# Shaping a minibinder for an archaeal FeS cluster biogenesis protein

A tryptophan marked this site, lying on a strand just before a loop with neighbouring cysteines. It belonged to our target, an FeS cluster biogenesis domain-containing protein from a Candidatus Bathyarchaeota archaeon. Every structure and outcome here was computed, so take each as plausible but untested.

The target sequence: MVEVNLTARALERLKEKGFKTFKLEVVEETYEWTPCCGIGDACVTVPRVKVKGGEGGLEDVKFHVEGVTIYVEPKLLSMVEGGLTIDVNEFGELDFKGLRLNPSFTIRNY

The 93-residue starting binder: GYRLRIEKKKDNSIFLKAIDKLPLPKNMRELLKVIVTSIAKANDFKRLELIISKEEKKKYLVEIYLYDKNGDEREMPFYLEYDDGVWIPRPAN

Predicted structure:
Amino acid sequence: MVEVNLTARALERLKEKGFKTFKLEVVEETYEWTPCCGIGDACVTVPRVKVKGGEGGLEDVKFHVEGVTIYVEPKLLSMVEGGLTIDVNEFGELDFKGLRLNPSFTIRNY
Amino acid sequence: GYRLRIEKKKDNSIFLKAIDKLPLPKNMRELLKVIVTSIAKANDFKRLELIISKEEKKKYLVEIYLYDKNGDEREMPFYLEYDDGVWIPRPAN
């Protein structure tokens, strides 16, 4: 069973934002550009964890931690290695530790 | 800034471990490893250099240089800009 933990900083930040019940999901975002000097077209897909206020769906897994209810998308749970810890990063934003978030990159040589 | 170098026929695991030791955020290091691996797989080269320069708290310049056996250079510069939990590659130039 996956453990989900909140640091004291994360709990405080969630309370400031009014999130007592929320869902975590993963979304893949794609960025394209053409590098100079003939290397080819680059396409990067970067996974992003999104926080959505409110309850999750029937397929989501529910956790109760420090008075907070957290729904986690099954796809995101499959990316957890050893446990999910919600903390705050150096920019004051929520940080999700213990996730194996794998970006993908392709380049087409013409 | 940081500078890493790989020759084409060397074990890539050493280079990837070197990226993981850089004092950079984990999600940036994972992105760099994927980008470098993909470029190395898709291109012929004798030497690849990775140069990373911090320009601002949320903005890094990444330069990838490929050198062929004749010494001819190809360059792939791009920015990594931080936006709400992710480092986004953007064109440089």
């Amino acid at each position: 069973m996956v453990e989900v933990n909140l640091t004291a900083r994360a709990l405080e930040r969630l309370k400031e934002k009014g999130f007592k019940t929320f869902k975590l999901e993963v979304v893949e975002e794609t960025y394209e550009w053409t590098p100079c000097c003939g290397i080819g077209d680059a396409c990067v897909t970067v996974p992003r964890v999104k926080v959505k206020g409110g309850e999750g769906g029937l397929e989501d897994v529910k956790f109760h931690v420090e008075g907070v209810t957290i729904y986690v998308e099954p796809k995101l749970l499959s990316m957890v290695e050893g446990g999910l810890t919600i903390d705050v990063n150096e920019f004051g934003e929520l940080d999700f530790k213990g996730l194996r978030l794998n970006p993908s990159f392709t380049i087409r040589n013409y | 800034g940081y500078r890493l170098r790989i020759e084409k026929k060397k074990d890539n695991s050493i280079f990837l471990k070197a990226i993981d030791k850089l004092p950079l955020p984990k999600n940036m290091r994972e992105l760099l490893k994927v980008i470098v691996t993909s470029i190395a797989k898709a291109n012929d080269f004798k030497r690849l250099e990775l140069i990373i320069s911090k320009e601002e708290k949320k903005k890094y310049l990444v330069e990838i240089y490929l050198y062929d056996k004749n010494g001819d250079e190809r360059e792939m510069p791009f920015y990594l800009e931080y936006d709400d939990g992710v480092w986004i590659p953007r064109p440089a130039n």

The binder presented its second helix, a pair of strands and nearby loops. Throughout, the residues being changed are the binder's, and the partners they touch are the target's.

## 1. Positions 74 and 86

We begin with methionine in place of Arg74, which grazed the target's cysteine loop, and tryptophan in place of Val86, a strand residue resting on Val46 and Arg48. The variant ranked about level with the start, which remained the current lead.

Methionine settled against Cys37 and Ile39. Tryptophan reached Leu101 and Pro103 and hydrogen-bonded to Pro47's backbone. Losses elsewhere may have offset this extra contact.

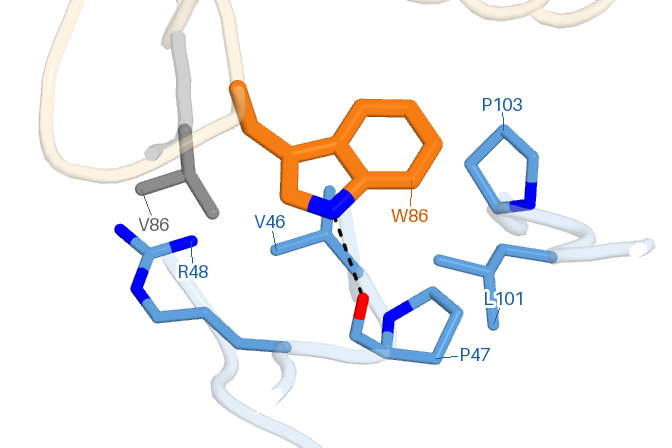
Tryptophan (orange) in place of Val86 (gray), with the target's Val46, Pro47, Arg48, Leu101 and Pro103 in blue. Throughout, dashed lines are the polar contacts of just the one model drawn; the text goes by what most predictions agree on, which may be fewer bonds.

## 2. Positions 26 and 86

Next came tryptophan in place of the helix's Lys26, which brushed Leu99, and arginine in place of Val86. This was a poorer predicted binder.

Tryptophan hydrogen-bonded to Asp95, and arginine found Glu29 and Tyr31. But arginine also brought positive charge beside the target's Arg48, whose salt bridge moved from binder Asp83 to Asp84 as their backbone hydrogen bonds to it vanished. That disruption plausibly outweighed the gains.

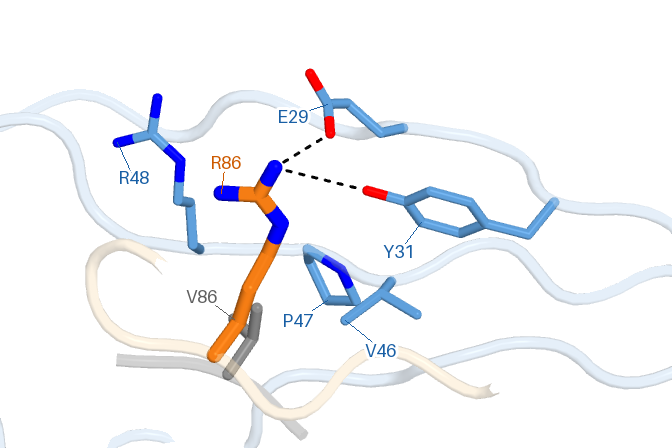
Arginine in place of Val86, near the target's Glu29, Tyr31, Val46 and Arg48.

## 3. Positions 86 and 91

What about the opposite charge? This variant had glutamate in place of Val86, plus methionine in place of Pro91, a loop residue against Trp33. By the model, it was less likely to bind.

Glutamate kept valine's partners but made no salt bridge with Arg48, while methionine added Thr34. An unpaired charge or a loosened loop could have been responsible.

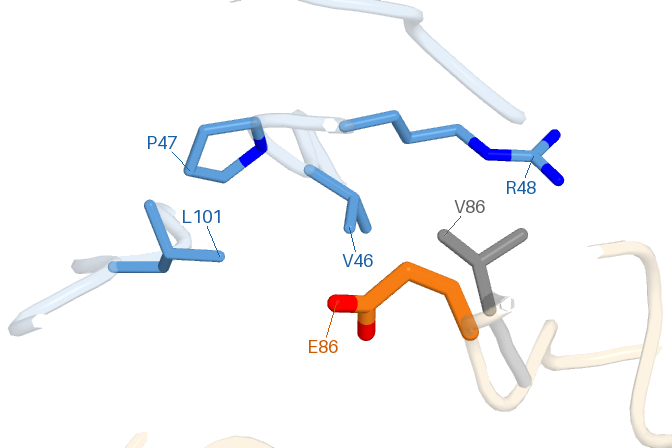
Glutamate in place of Val86, beside the target's Val46 and Arg48.

## 4. Positions 31 and 39

On the helix, Leu31 touched Pro103 and Ile39 touched Ile107. With tyrosine in place of the former and threonine in place of the latter, the design ranked worse.

Tyrosine gained no partner, and the smaller, polar threonine hardly reached the target. Binder Val34 also lost Phe105, suggesting a less snug helix.

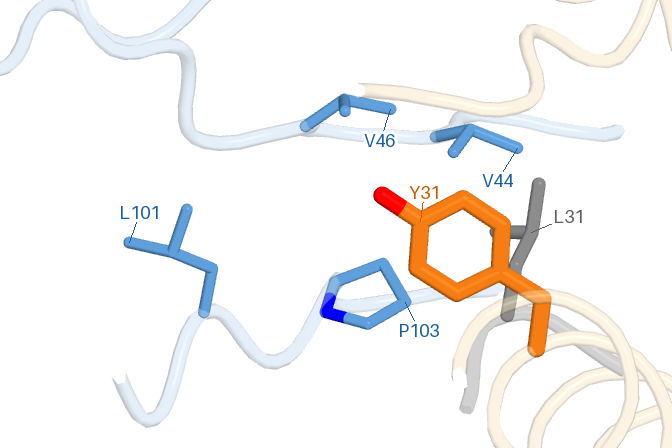
Tyrosine in place of Leu31, facing the target's Val44, Val46 and Pro103.

## 5. Positions 39 and 42

Here we had valine in place of both Ile39, Ile107's partner, and Ala42, whose backbone hydrogen-bonded to Asn109. Predicted affinity was essentially unchanged, and the lead stayed.

Val39 drew back from Ile107 while Val42 took up that contact, so one may have compensated for the other.

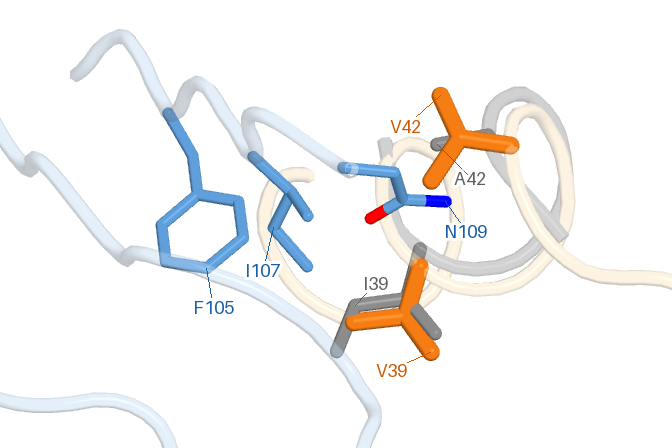
Valine in place of Ile39 and Ala42, alongside the target's Phe105, Ile107 and Asn109.

## 6. Positions 38 and 86

The helix's Ser38 lay against Phe105 and hydrogen-bonded to its backbone. This variant put glutamate in place of it, and isoleucine in place of Val86, over Val46 and Arg48. The pair was expected to enhance affinity and became the current lead.

Glutamate gave up the hydrogen bond but stayed on Phe105, and isoleucine kept valine's partners. Longer side chains may have covered these surfaces more fully, though the contacts singled out neither change.

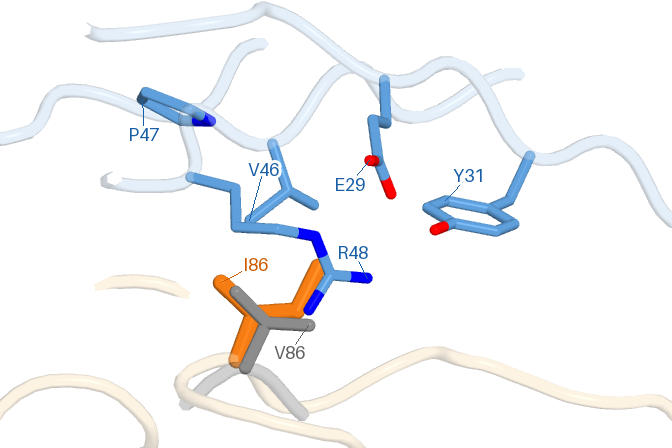
Isoleucine in place of Val86, by the target's Val46 and Arg48.

## 7. Positions 39 and 58

Now consider leucine in place of Ile39, which in this lead rested on Phe105, and arginine in place of Lys58, a loop residue on Phe91. The variant ranked better, and both changes were carried forward.

Leucine spanned Phe105 and Ile107, perhaps fitting that hydrophobic strand more closely. Arginine stayed on Phe91, where its flat guanidinium group could suit the aromatic ring.

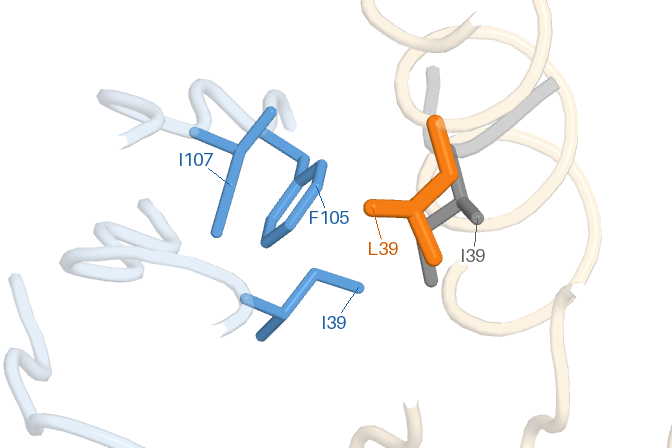
Leucine in place of binder Ile39, with the target's Ile39, Phe105 and Ile107.

## 8. Positions 31 and 74

By now Leu31 touched Val44 and Pro103, and Arg74 lay on the target's Ile39, hydrogen-bonding to its backbone. Phenylalanine in place of Leu31 and lysine in place of Arg74 made a far poorer predicted binder.

Lysine shifted the hydrogen bond to Gly38. Phenylalanine retained leucine's partners, but binder Glu30 and Val34 lost Pro103, as though the ring had pushed the helix away.

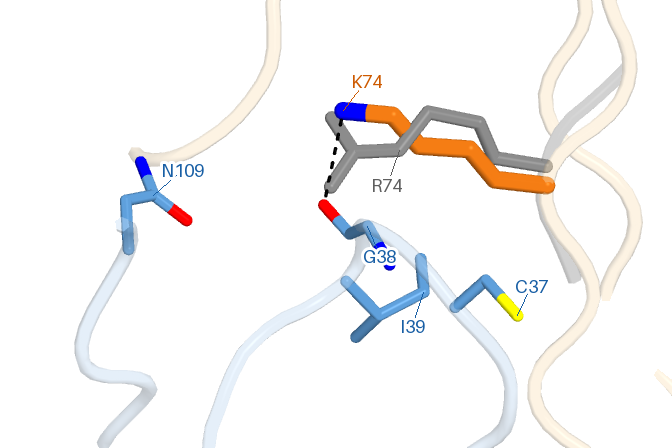
Lysine in place of Arg74, near the target's Cys37, Gly38 and Ile39.

## 9. Positions 31 and 76

This variant carried isoleucine in place of Leu31, on Val44 and Pro103, and leucine in place of Met76, a strand residue among Trp33, Pro35, Ile39 and Phe105. It ranked below the lead.

Leu76 preserved all those contacts, whereas Ile31 traded Val44 for Val46. Isoleucine's branching near the backbone, less comfortable in a helix, was a possible cause.

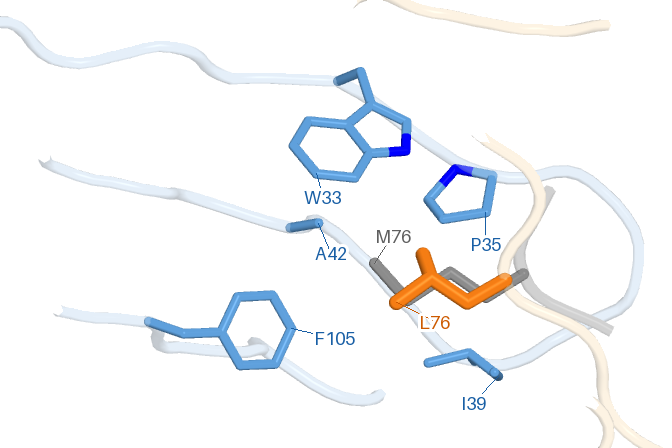
Leucine in place of Met76, among the target's Trp33, Pro35, Ile39 and Phe105.

## 10. Positions 38 and 66

Then came alanine in place of Glu38, on Phe105, and glutamine in place of Leu66, a strand residue against the target's Ile39. Together they were expected to reduce affinity.

Alanine still touched Phe105, but polar glutamine only skimmed Ile39, and binder Glu75 lost Cys37. Thinner hydrophobic cover was the likely cost.

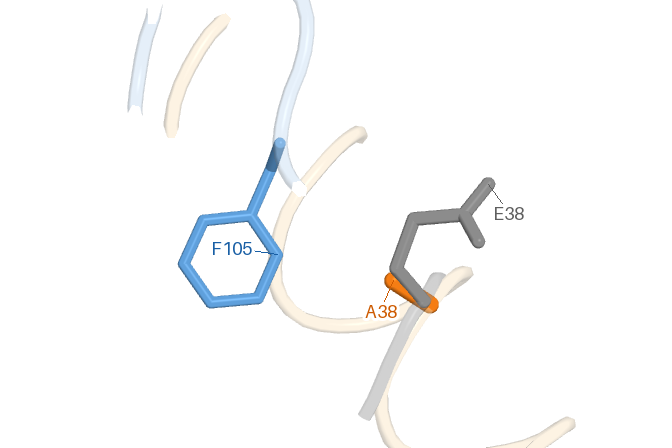
Alanine in place of Glu38, beside the target's Phe105.

## 11. Positions 43 and 75

Asn43, just past the helix, scarcely met the target's Ile39, while Glu75 leaned on Cys37. With methionine in place of Asn43 and alanine in place of Glu75, the design was more likely to bind, by the model. It became the current lead.

Methionine gathered Ile39, Ile107 and Tyr110, and binder Ala42 also engaged Tyr110. Ala75 formed a backbone-to-backbone hydrogen bond with Cys37. Filling a hydrophobic corner and securing the cysteine loop could both have helped.

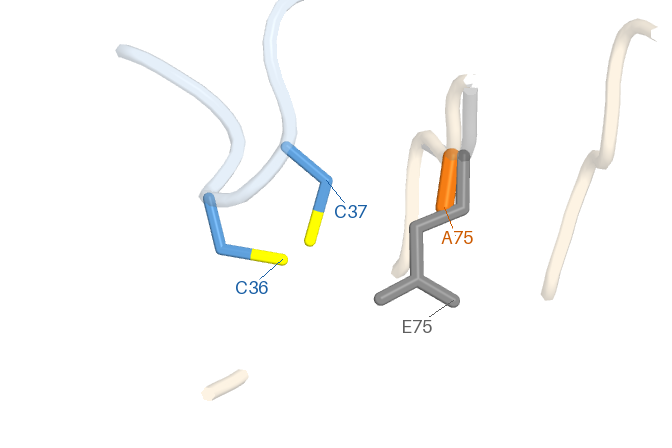
Alanine in place of Glu75, next to the target's Cys36 and Cys37.

## 12. Positions 25 and 31

We next had alanine in place of Pro25, a loop residue with no lasting target contact, and isoleucine in place of Leu31, over Val44 and Pro103. The result ranked worse.

Alanine made no steady contact either. Isoleucine left both partners for Val46, and the hydrogen bonds to Tyr110 and Cys37 disappeared. Its recurrence in a poorer variant cast suspicion on Ile31.

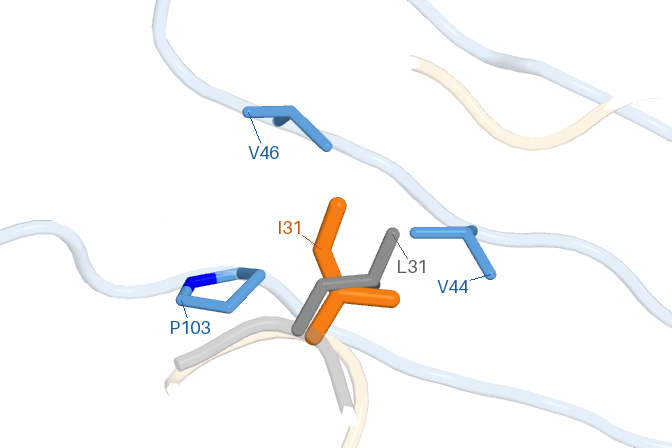
Isoleucine in place of Leu31, with the target's Val44, Val46 and Pro103.

## 13. Positions 76 and 88

Leucine in place of Met76, in the cluster around Trp33, returned alongside valine in place of Ile88, a strand residue on Tyr31. The ranking hardly moved, and neither change was kept.

Both residues held their partners, although binder Ala75 let go of Cys37. Leucine seemed tolerable here, pointing further toward Ile31 as the trouble in variant 9.

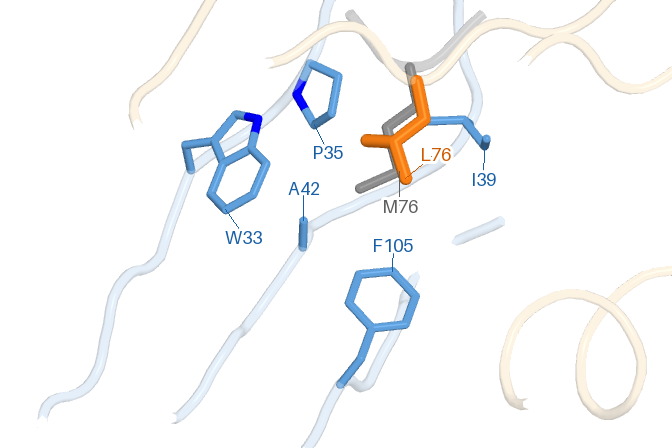
Leucine in place of Met76, surrounded by the target's Trp33, Pro35, Ile39 and Phe105.

## 14. Positions 84 and 89

Asp84, in the turn between the binder's contacting strands, hydrogen-bonded through its backbone to Arg48 but sat near negatively charged Glu93. Pro89 nestled against Tyr31, Trp33 and Val44. Isoleucine in place of Asp84 and valine in place of Pro89 were expected to reduce affinity sharply.

Valine kept proline's partners. Isoleucine removed the charge repulsion but lost the hydrogen bond. Aspartate suits turns and proline restrains the backbone, so either change may have distorted this hairpin.

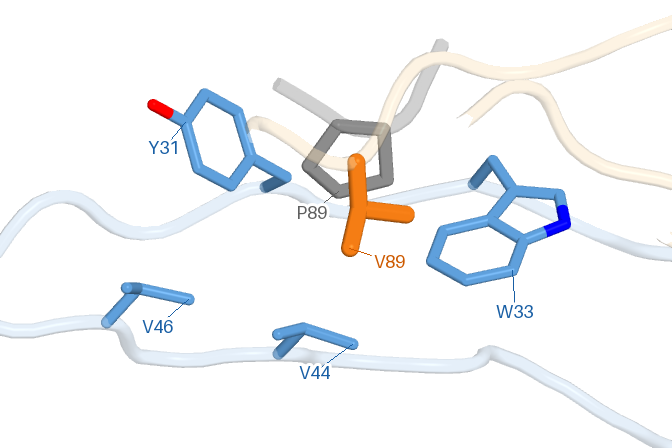
Valine in place of Pro89, against the target's Tyr31, Trp33 and Val44.

## 15. Positions 35 and 57

This variant had valine in place of the helix's Ile35, on Phe105, and glutamate in place of the loop's Lys57, on Phe91. It was a comparable predicted binder, leaving the lead unchanged.

Valine still reached Phe105, while glutamate largely withdrew from Phe91. That contact may have been dispensable with binder Arg58 next door.

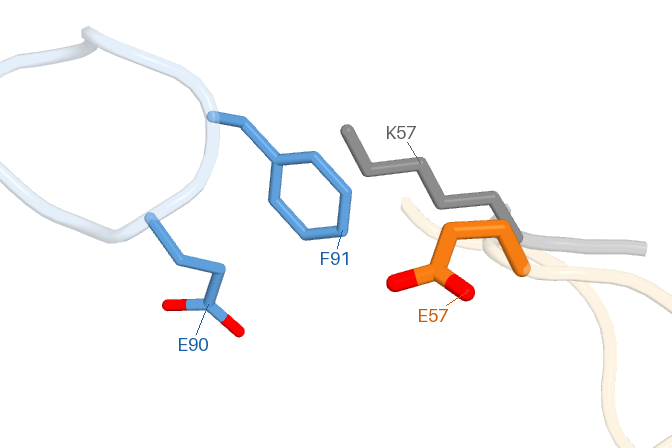
Glutamate in place of Lys57, near the target's Glu90 and Phe91.

## 16. Positions 31 and 58

Here tyrosine stood in place of Leu31, on Val44 and Pro103, and asparagine in place of Arg58, on Phe91. The variant ranked far worse.

The binder shifted on the target. Tyrosine left Val44, reaching Phe105 and hydrogen-bonding to Ser104's backbone, while binder Val34 lost Pro103 and Ser104. Asparagine found no steady partner. Crowding under the helix and losing a hold on Phe91 could each have contributed.

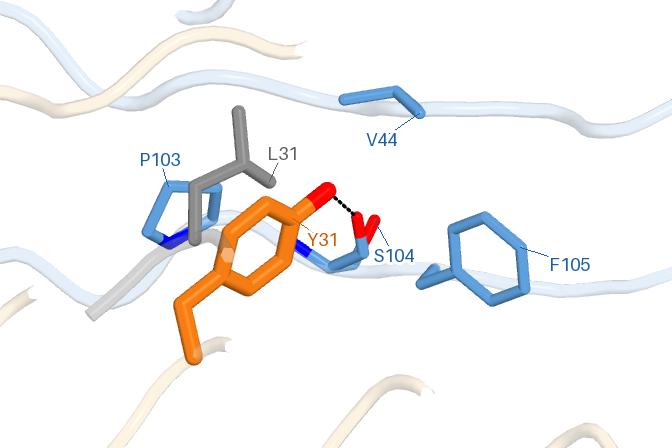
Tyrosine in place of Leu31, with the target's Val44, Pro103, Ser104 and Phe105.

## What this target wants

The best design was variant 11, carrying Glu38, Leu39, Met43, Arg58, Ala75 and Ile86. It ranked far better than the start, with a confidently predicted interface.

Its sequence: GYRLRIEKKKDNSIFLKAIDKLPLPKNMRELLKVIVTELAKAMDFKRLELIISKEEKRKYLVEIYLYDKNGDERAMPFYLEYDDGIWIPRPAN

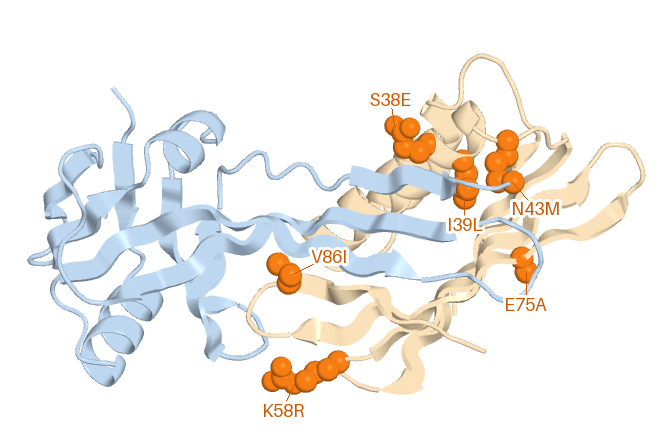
The final complex, with the target pale blue, the binder pale orange and side chains differing from the start as orange spheres.

Because changes came in pairs, individual preferences remain inferences. The predictions favored aliphatic binder residues along the target's Pro103-to-Tyr110 stretch: Leu31, Val34, Ile35, Leu39 and Met43, joined by Glu38 against Phe105. Around the target's Trp33 and cysteine loop, they favored the binder's hydrophobic Leu66, Phe78, Pro89 and Pro91, methionine or leucine at 76, and a small Ala75 with its backbone bonded to Cys37.

The target's Phe91 was best served by designs with binder Arg58, Tyr82 and Trp87, and its Arg48 by binder Asp83, Asp84 and an uncharged Ile86. The predictions argued against charge at binder position 86, polar residues at 39 or 66, and replacing Asp84 and Pro89 together. Most consistently, they favored keeping Leu31: every variant with a ring or an isoleucine there ranked worse.